Designing a minibinder against the phosphomevalonate dehydratase small subunit

The target is the small subunit of phosphomevalonate dehydratase, or possibly one domain of it.

Target sequence: MEIKGRSISKGIVEGEALVSHKPISFLGGVNKEGIVVDRESDIYGKSIKDRILVFPTGKGSTVGSYVIYALGRKGILKGIVNRECEPIVATGAILGRIPLVDNIDISKIETGDWVVLDGDKGIVKIYKRD

Its site includes the helical residues Thr62, Val63, Ser65, Tyr66, Tyr69, Arg73, Pro87, Ile88, Ala90, Thr91, Ile94 and Leu95, along with Ser7 and Ile8 on a strand and Lys10, Cys85, Glu86 and Arg97 in loops. The binder has 72 residues and meets this surface with its second and third helices.

Starting binder sequence: NEEEEEEELEALLKKVYKLLEKFGDDEEFKEIEKIVVEIVAKYKGDRKFLLEILKTIIPLLGILNEKEEEKQ

Folding the sequences together gives this model.
């Protein structure tokens, strides 16, 4: 399945999807090793490392942009797919060289799906598990 | 509103580049400078979003400066 969205941050990556259906706050919600530590999160305890992180939008402090930037510089956060990206996530991803496409119906993606994320063209290819 | 947005854009860009100049030839900040040029080119047709990105870059650069000073 191929979905066209909006290119926010360039680059082409692929990996397993980790899907959150709730907004993510990176400041205080994701630690420096890439573990989701926000107890309110539907992906609490999961690792974002080597995955395409799929979520509706970011929330919280503008310091969250630095957290995303740092995770990108460490090679922990590989790629992002959003329903609608907001400036905090956009800034962190762009500066951290993390490919990002938004304007995607994320209900089409399930945790464990293989995703090819083309941040240059704004295309998300979804290969369903099973 | 377009004239006010253009004036704000120019002011934010000057502030971002001025902050980046403080780091001289630091490779991380030279890379960020290159990315800022790319952001401006990419989002020149979406001025409101571009303004929001630039406003978000400024505090990020502040954090990076604090981290750089701690290394010394």
């Amino acid at each position: 399945m191929e979905i066209k969205g909006r290119s926010i941050s360039k680059g082409i990556v692929e990996g397993e999807a980790l899907v959150s259906h709730k907004p993510i706050s990176f400041l205080g919600g994701v630690n420096k090793e890439g573990i989701v530590v926000d107890r309110e999160s539907d992906i609490y305890g999961k690792s974002i490392k080597d995955r395409i992180l799929v979520f509706p939008t970011g929330k919280g402090s503008t310091v969250g942009s630095y957290v995303i930037y740092a995770l990108g510089r460490k090679g922990i956060l590989k790629g992002i797919v959003n329903r609608e990206c907001e400036p905090i996530v956009a800034t962190g991803a762009i500066l951290g060289r993390i490919p990002l496409v938004d304007n995607i119906d994320i209900s089409k993606i399930e945790t464990g799906d293989w995703v090819v994320l083309d941040g240059d063209k704004g295309i998300v290819k979804i290969y369903k598990r099973d | 509103n377009e004239e006010e947005e253009e004036e704000e854009l120019e002011a934010l860009l000057k502030k971002v580049y001025k902050l980046l100049e403080k780091f001289g030839d630091d490779e991380e900040f030279k890379e960020i400078e290159k990315i800022v040029v790319e952001i401006v080119a990419k989002y020149k047709g979406d001025r409101k979003f571009l303004l929001e990105i630039l406003k978000t870059i400024i505090p990020l650069l502040g954090i990076l400066n604090e981290k750089e000073e701690e290394k010394q």

All structures and outcomes here come from a computational model, and none has been tested experimentally. Each variant is made from, and compared with, the best design so far, called the incumbent. Mutations always refer to the binder.

What does p.Lys15Glu + p.Tyr43Phe + p.Leu60Ile + p.Lys67Glu do to the starting design?

Result: The predicted effect is neutral, and the start remains the incumbent. Position 15, in the first helix, is off the interface. Phe43 trades a hydrogen bond to the backbone of target Ile8 for nonpolar contact with target Ile8 and Ile94. Ile60 keeps the leucine's partners, and Glu67 adds a hydrogen bond to target Tyr66. Gains and losses may cancel.

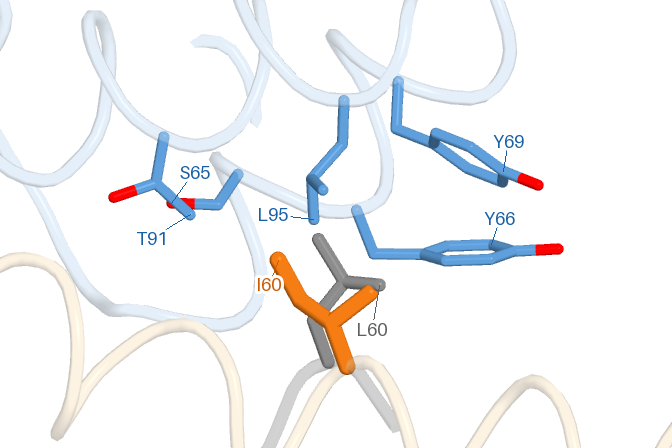
The p.Leu60Ile mutation near target Ser65, Tyr66 and Leu95, with the old side chain in gray, the new one in orange and target residues in blue. Here and below, any dashes link polar atoms that lie close in one sampled model; the discussion ignores those that don't recur across predictions.

How does p.Glu28Arg + p.Glu38Arg + p.Ile53Asn + p.Leu64Glu fare?

Result: This variant is expected to be a far weaker binder. It cannot be placed reliably, so only the old contacts offer clues. Binder Glu28 and Glu38 pair with target Arg73 and Arg97, which arginines would probably repel. The other mutations put polar groups near target Ile94 and against target Tyr66 and Tyr69. No one mutation can be blamed.

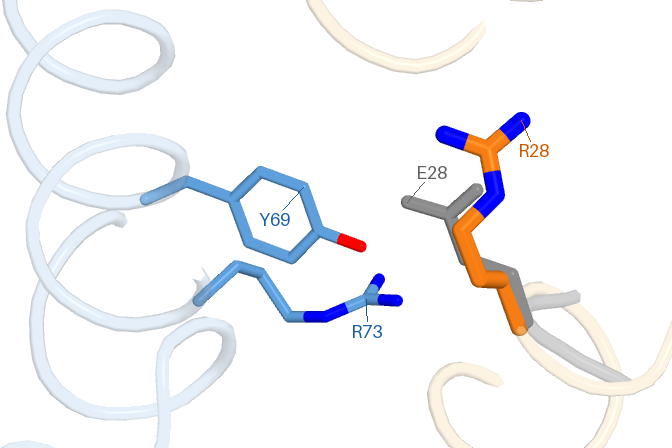
The p.Glu28Arg mutation near target Tyr69 and Arg73, with the variant overlaid on the earlier design's pose.

What follows from p.Lys42Leu, in the second helix?

Result: The predicted effect is strongly negative. Binder Lys42 hydrogen-bonds to target Ser7, including its backbone, and lies against target Ile8. Leucine holds no lasting contact, probably because it is shorter and its side chain cannot donate a hydrogen bond.

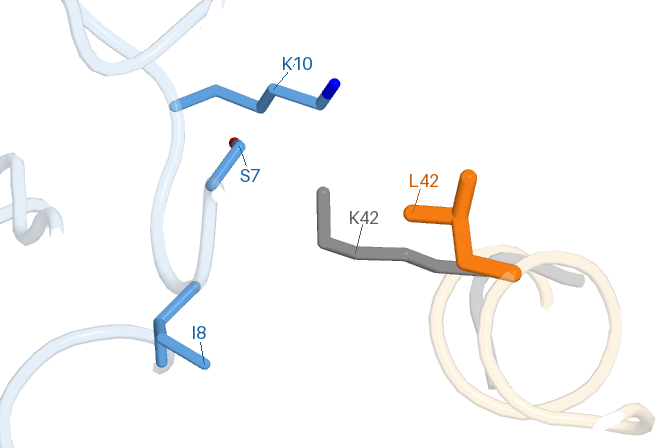
The p.Lys42Leu mutation beside target Ser7, Ile8 and Lys10.

One helical turn away, what does p.Glu38Trp do?

Result: A stronger binder is expected, and it becomes the incumbent. Position 38 gives up its salt bridge with target Arg97 and instead rests against target Lys10 and Ile94. The broad indole ring can cover both an isoleucine and the hydrocarbon stem of a lysine. That apparently outweighs losing this bridge and the one between binder Glu28 and target Arg73.

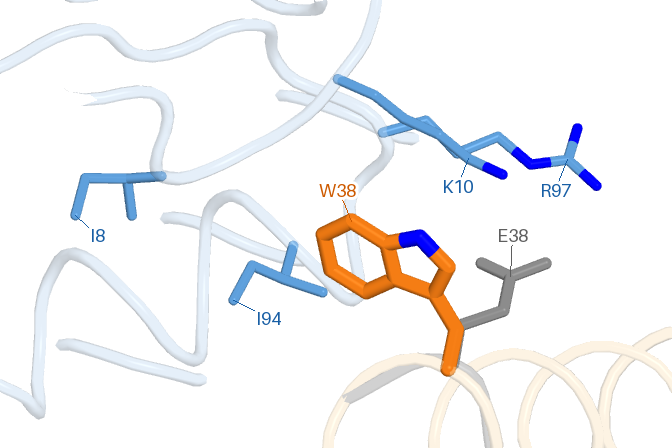
The p.Glu38Trp mutation among target Ile8, Lys10, Ile94 and Arg97.

What is the effect of p.Pro59Val, in the third helix?

Result: Predicted binding is essentially unchanged, so the incumbent stays. The proline has no persistent target contact, and valine only grazes target Thr62. Valine restores a backbone NH to the helix, but in this setting it seems to add little at the interface.

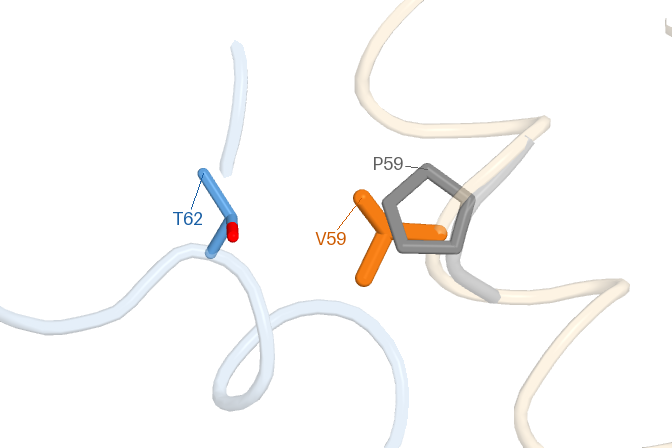
The p.Pro59Val mutation next to target Thr62.

How does p.Glu28Arg + p.Glu31Lys + p.Ile32Val + p.Phe49Ala compare?

Result: The predicted effect is large and negative, and no dependable binding arrangement emerges. In the incumbent, Glu28 hydrogen-bonds to target Tyr69, Glu31 pairs with target Arg73 and Arg97, Ile32 makes only glancing contact, and Phe49 covers target Pro87 and Ala90. Reversing charges beside the arginines and removing the aromatic ring are both plausible causes, but they cannot be separated.

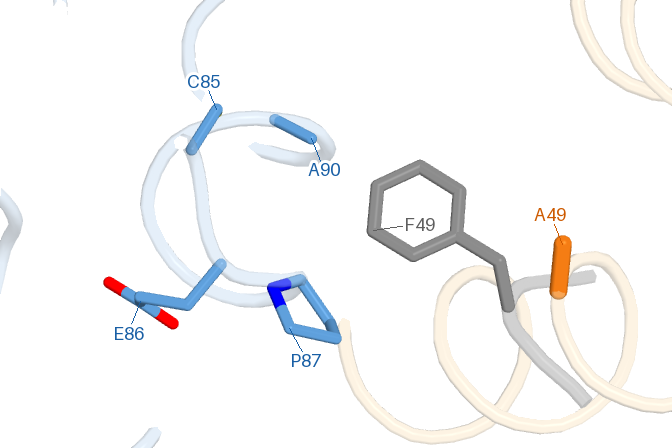
The p.Phe49Ala mutation near target Glu86, Pro87 and Ala90, with the variant overlaid on the earlier design's pose.

What happens with p.Lys42Gln?

Result: A much weaker binder is expected. Glutamine can donate hydrogen bonds, yet it keeps neither the lysine's bond to the backbone of target Ser7 nor its contact with target Ile8. Binder Trp38 also leaves target Ile94. Together with the leucine result, this suggests that the position needs lysine's reach, its charged tip, or both.

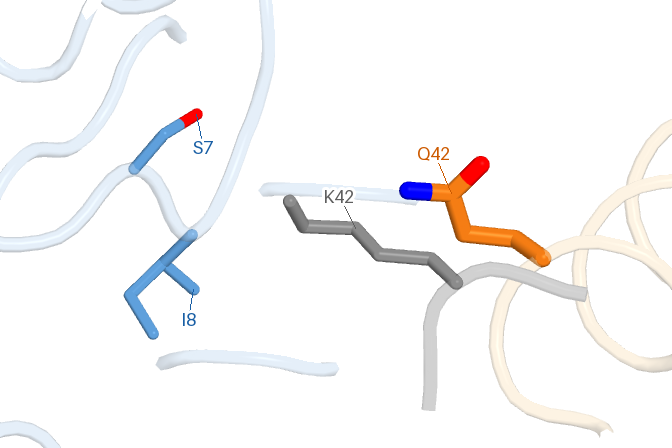
The p.Lys42Gln mutation beside target Ser7 and Ile8.

What comes of p.Leu9Ile + p.Tyr43Phe + p.Thr56Asn + p.Leu60Val?

Result: The predicted effect is positive, and all four mutations are carried forward. Position 9 is away from the target. Phe43 again exchanges its predecessor's hydrogen bond for contact with target Ile8 and Ile94. Asn56 keeps the threonine's contact with target Thr91, reaches target Thr62 and hydrogen-bonds to the backbone of target Pro87. Val60 still meets target Ser65, Tyr66 and Leu95. Meanwhile, binder Glu28 takes over from Glu31 in pairing with target Arg73 and Arg97. The asparagine's bond is an appealing explanation, but the credit belongs to the set.

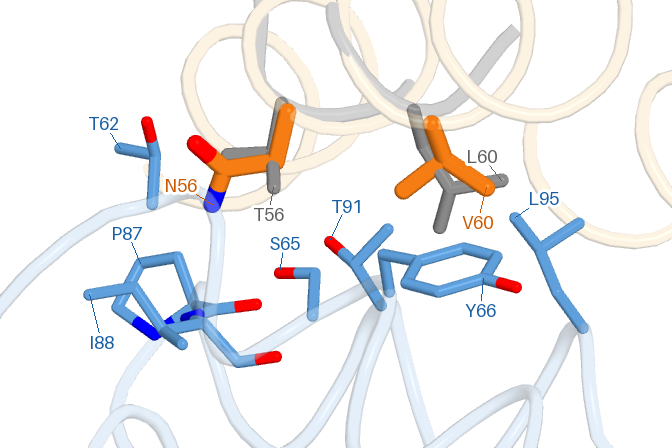
The p.Leu60Val and p.Thr56Asn mutations among target Thr62, Ser65, Tyr66, Pro87, Thr91 and Leu95.

Where does p.Ile32Phe leave the design?

Result: It is expected to be a weaker binder and is dropped. Phenylalanine presses against target Tyr69 and Leu95, which isoleucine only brushes. However, binder Glu28 loses its salt bridge with target Arg97, and binder Ile35 leaves target Ile94 and Arg97. The ring may gain its own contacts by displacing its neighbors.

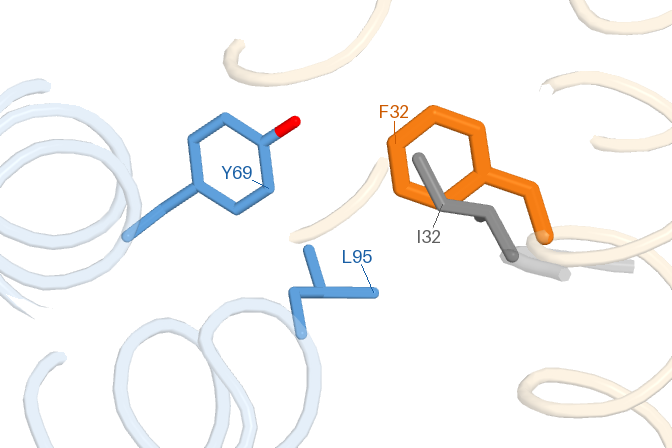
The p.Ile32Phe mutation beside target Tyr69 and Leu95.

What does p.Val60Ala do?

Result: Here the predicted effect is negative. Alanine keeps contact with target Tyr66 but no longer reaches target Ser65 or Leu95, and binder Asn56 loses its bond to the backbone of target Pro87. Leucine, isoleucine and valine all span this patch, so a lone methyl group seems too small.

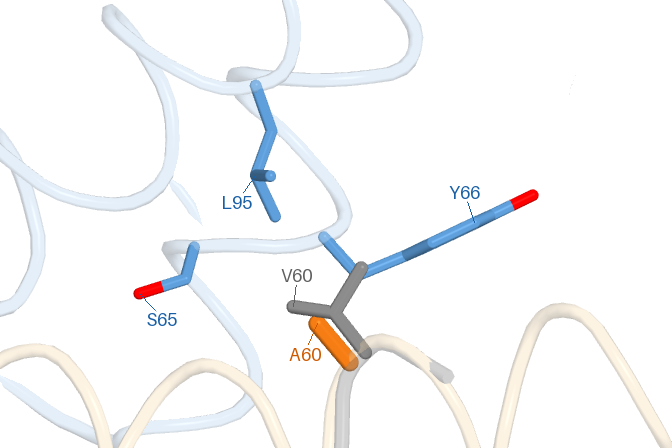
The p.Val60Ala mutation facing target Ser65, Tyr66 and Leu95.

Toward the end of the third helix, what about p.Lys67Leu?

Result: The variant is expected to bind about as well as the incumbent and is not kept. Both side chains lie against target Tyr66. Leucine presumably supplies what the lysine's hydrocarbon stem already does, and the charge appears dispensable.

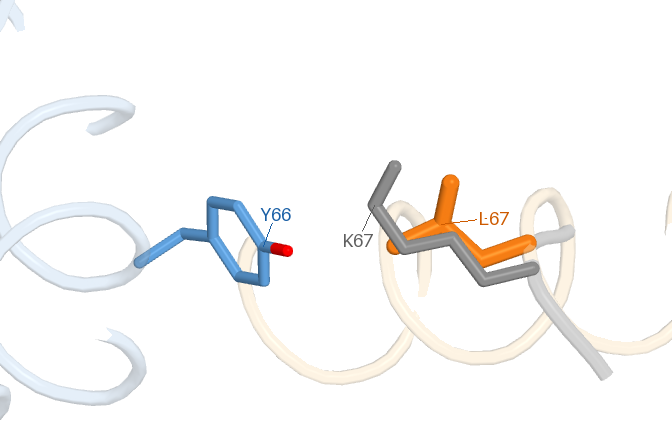
The p.Lys67Leu mutation next to target Tyr66.

What does p.Pro59Val do in the present incumbent?

Result: This time a stronger binder is expected, and the variant takes over. Where proline only skims target Thr62, valine sits against both target Thr62 and Val63, and binder Val60 gains contact with target Tyr69. The same mutation was neutral earlier. The intervening changes, perhaps those nearby at 56 and 60, may seat the helix so that valine can reach the surface.

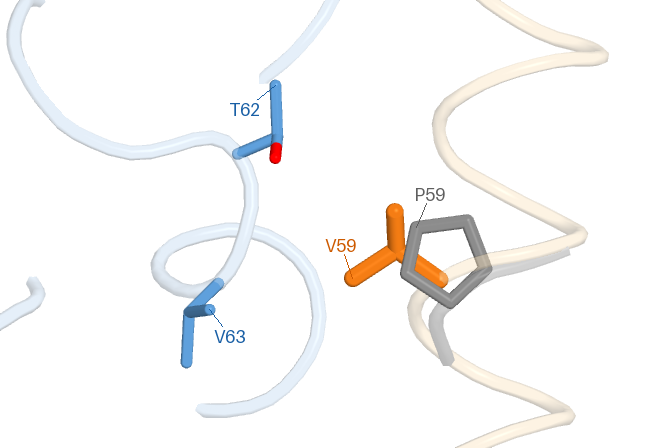
The p.Pro59Val mutation beside target Thr62 and Val63.

How does p.Glu31Asp affect the design?

Result: No real change in binding is predicted, and the incumbent stands. Aspartate forms a salt bridge with target Arg97, which the glutamate hardly contacts. Binder Glu28 already pairs with that arginine, so another acid may add little.

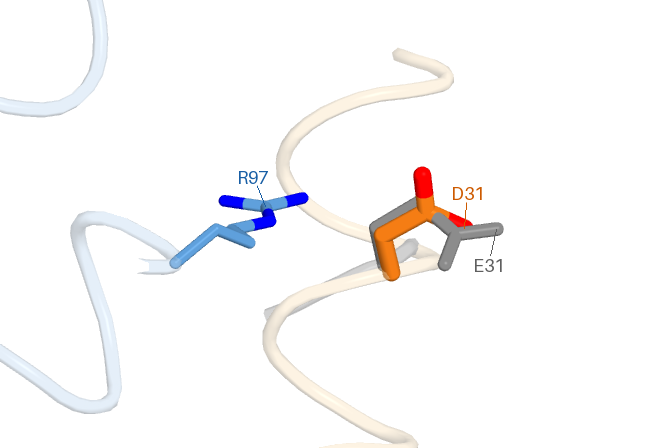
The p.Glu31Asp mutation near target Arg97.

What is the outcome of p.Glu28Asp + p.Glu31Tyr + p.Ile63Val + p.Lys67Ser?

Result: The combination has a negative predicted effect. Asp28 retains the salt bridges with target Arg73 and Arg97 but loses the hydrogen bond to target Tyr69. Tyr31 settles against target Arg97, while binder Ile35 leaves it. The binder's new valine at 63 keeps target Tyr66 but loses target Val63, and Ser67 no longer reaches target Tyr66. The shortened side chains may together cost too much contact, though none is tested alone.

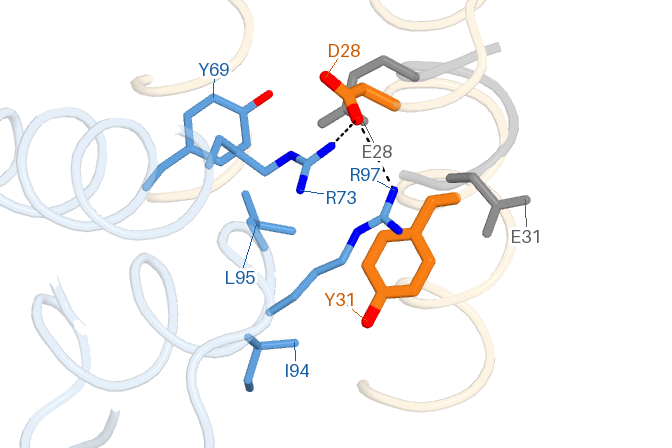
The p.Glu28Asp and p.Glu31Tyr mutations near target Tyr69, Arg73 and Arg97.

What follows from p.Glu52Gly?

Result: The predicted effect is neutral, and the mutation is not retained. Glutamate lies against target Pro87, whereas glycine scarcely meets it. Binder Asn56 also loses its bond to that proline's backbone. New contacts, including a salt bridge between binder Asp46 and target Arg6, may compensate.

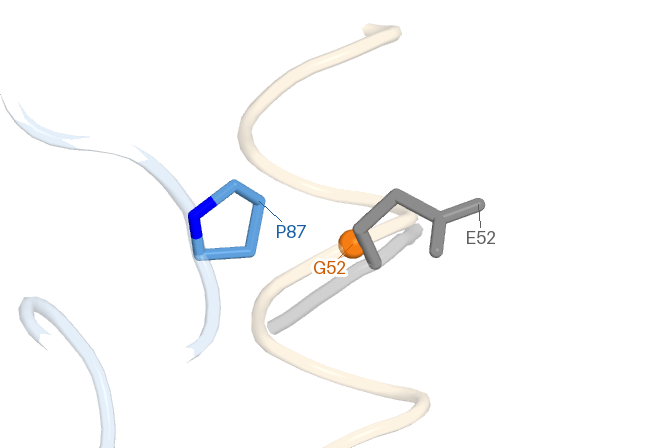
The p.Glu52Gly mutation beside target Pro87.

How does p.Ile57Val compare with the incumbent?

Result: The two are expected to bind similarly, so Ile57 stays. Either residue makes only marginal contact with target Thr91 and Leu95, which probably explains why one methyl group matters little. Binder Val59 slips off target Val63 without evident cost.

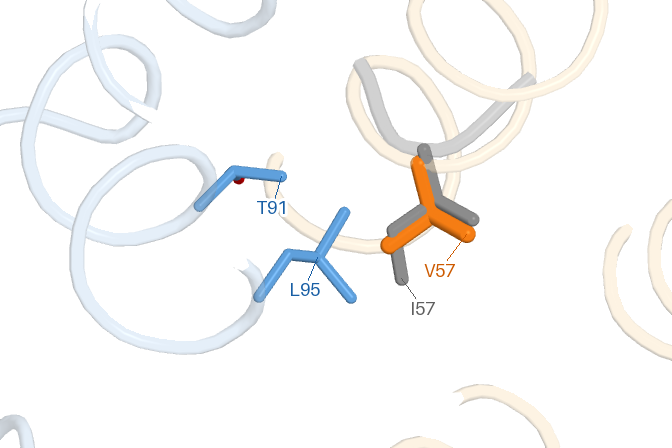
The p.Ile57Val mutation near target Thr91 and Leu95.

What happens with p.Ile32Glu?

Result: This is expected to be a weaker binder. Glu32 forms a salt bridge with target Arg97, but binder Glu28 loses its own, so the pairing merely moves. A charge also replaces a nonpolar group close to target Tyr69 and Leu95. Both phenylalanine and glutamate here disrupt Glu28's bridge, suggesting that isoleucine suits the position partly by leaving its neighbors undisturbed.

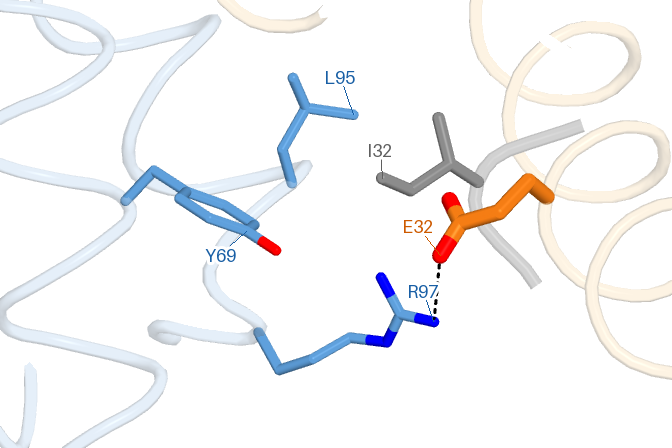
The p.Ile32Glu mutation among target Tyr69, Leu95 and Arg97.

What is the effect of p.Glu27Asp?

Result: Predicted binding holds level, and the incumbent is unchanged. Neither acid at this second-helix position engages the target consistently, and the charge is preserved, so the interface has little to respond to.

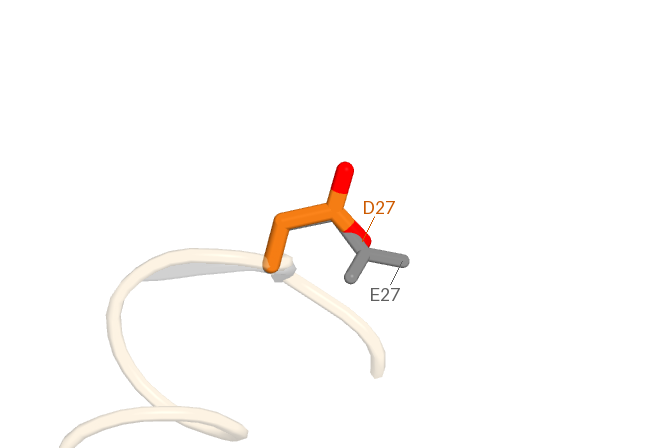
The p.Glu27Asp mutation, with no target residue close enough to be drawn.

What does p.Lys67Gln do?

Result: The predicted effect is negligible, and Lys67 stays. Glutamine hydrogen-bonds to target Tyr66 in place of the lysine's nonpolar contact. With leucine also neutral, this position seems to accept either way of meeting the tyrosine.

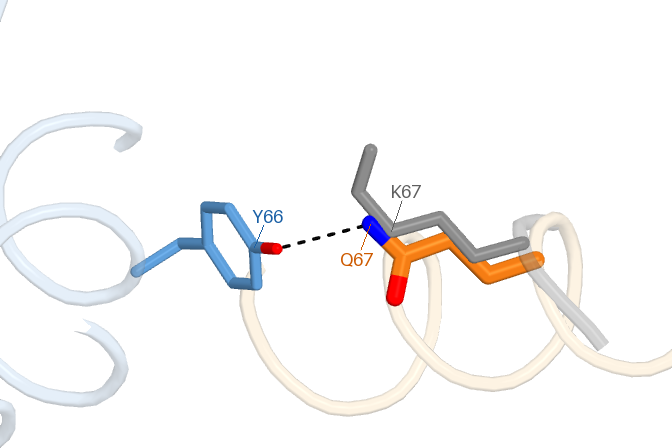
The p.Lys67Gln mutation next to target Tyr66.

The best design overall is p.Leu9Ile + p.Glu38Trp + p.Tyr43Phe + p.Thr56Asn + p.Pro59Val + p.Leu60Val. It is expected to be a far stronger binder than the start, and its interface is modelled with confidence.

Final binder sequence: NEEEEEEEIEALLKKVYKLLEKFGDDEEFKEIEKIVVWIVAKFKGDRKFLLEILKNIIVVLGILNEKEEEKQ

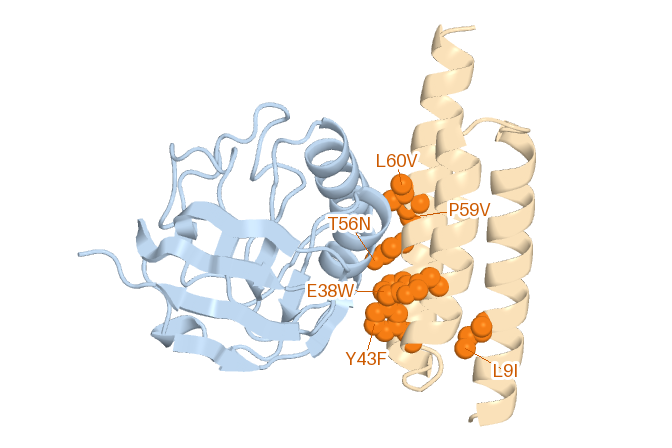
The whole final complex, with the target in pale blue, the binder in pale orange and side chains that differ from the start as orange spheres.

What does this target want from a binder? On the second helix, the predictions favor lysine at 42, bonded to the backbone of target Ser7, and tryptophan at 38, covering target Lys10 and Ile94. Binder Ile39 and Phe43 add nonpolar contact with target Ile94. Glutamate at 28 serves target Tyr69, Arg73 and Arg97 together, although its replacements were tested only in combinations.

On the third helix, they favor a nonpolar residue larger than alanine at 60, facing target Ser65, Tyr66 and Leu95, and valine at 59 when its surroundings let it reach target Thr62 and Val63. Binder Phe49 and Asn56 engage the region around target Pro87, while Ile63 and Leu64 rest against target Tyr66, though none of these is tested alone. Positions 27, 31, 52, 57 and 67 tolerate the single substitutions tried.

The predictions argue against leucine or glutamine at 42, alanine at 60, a bulky ring or an acid at 32 and, less certainly, positive charges facing the target's arginines. They favor a new contact only when it is worth more than the contacts it disturbs.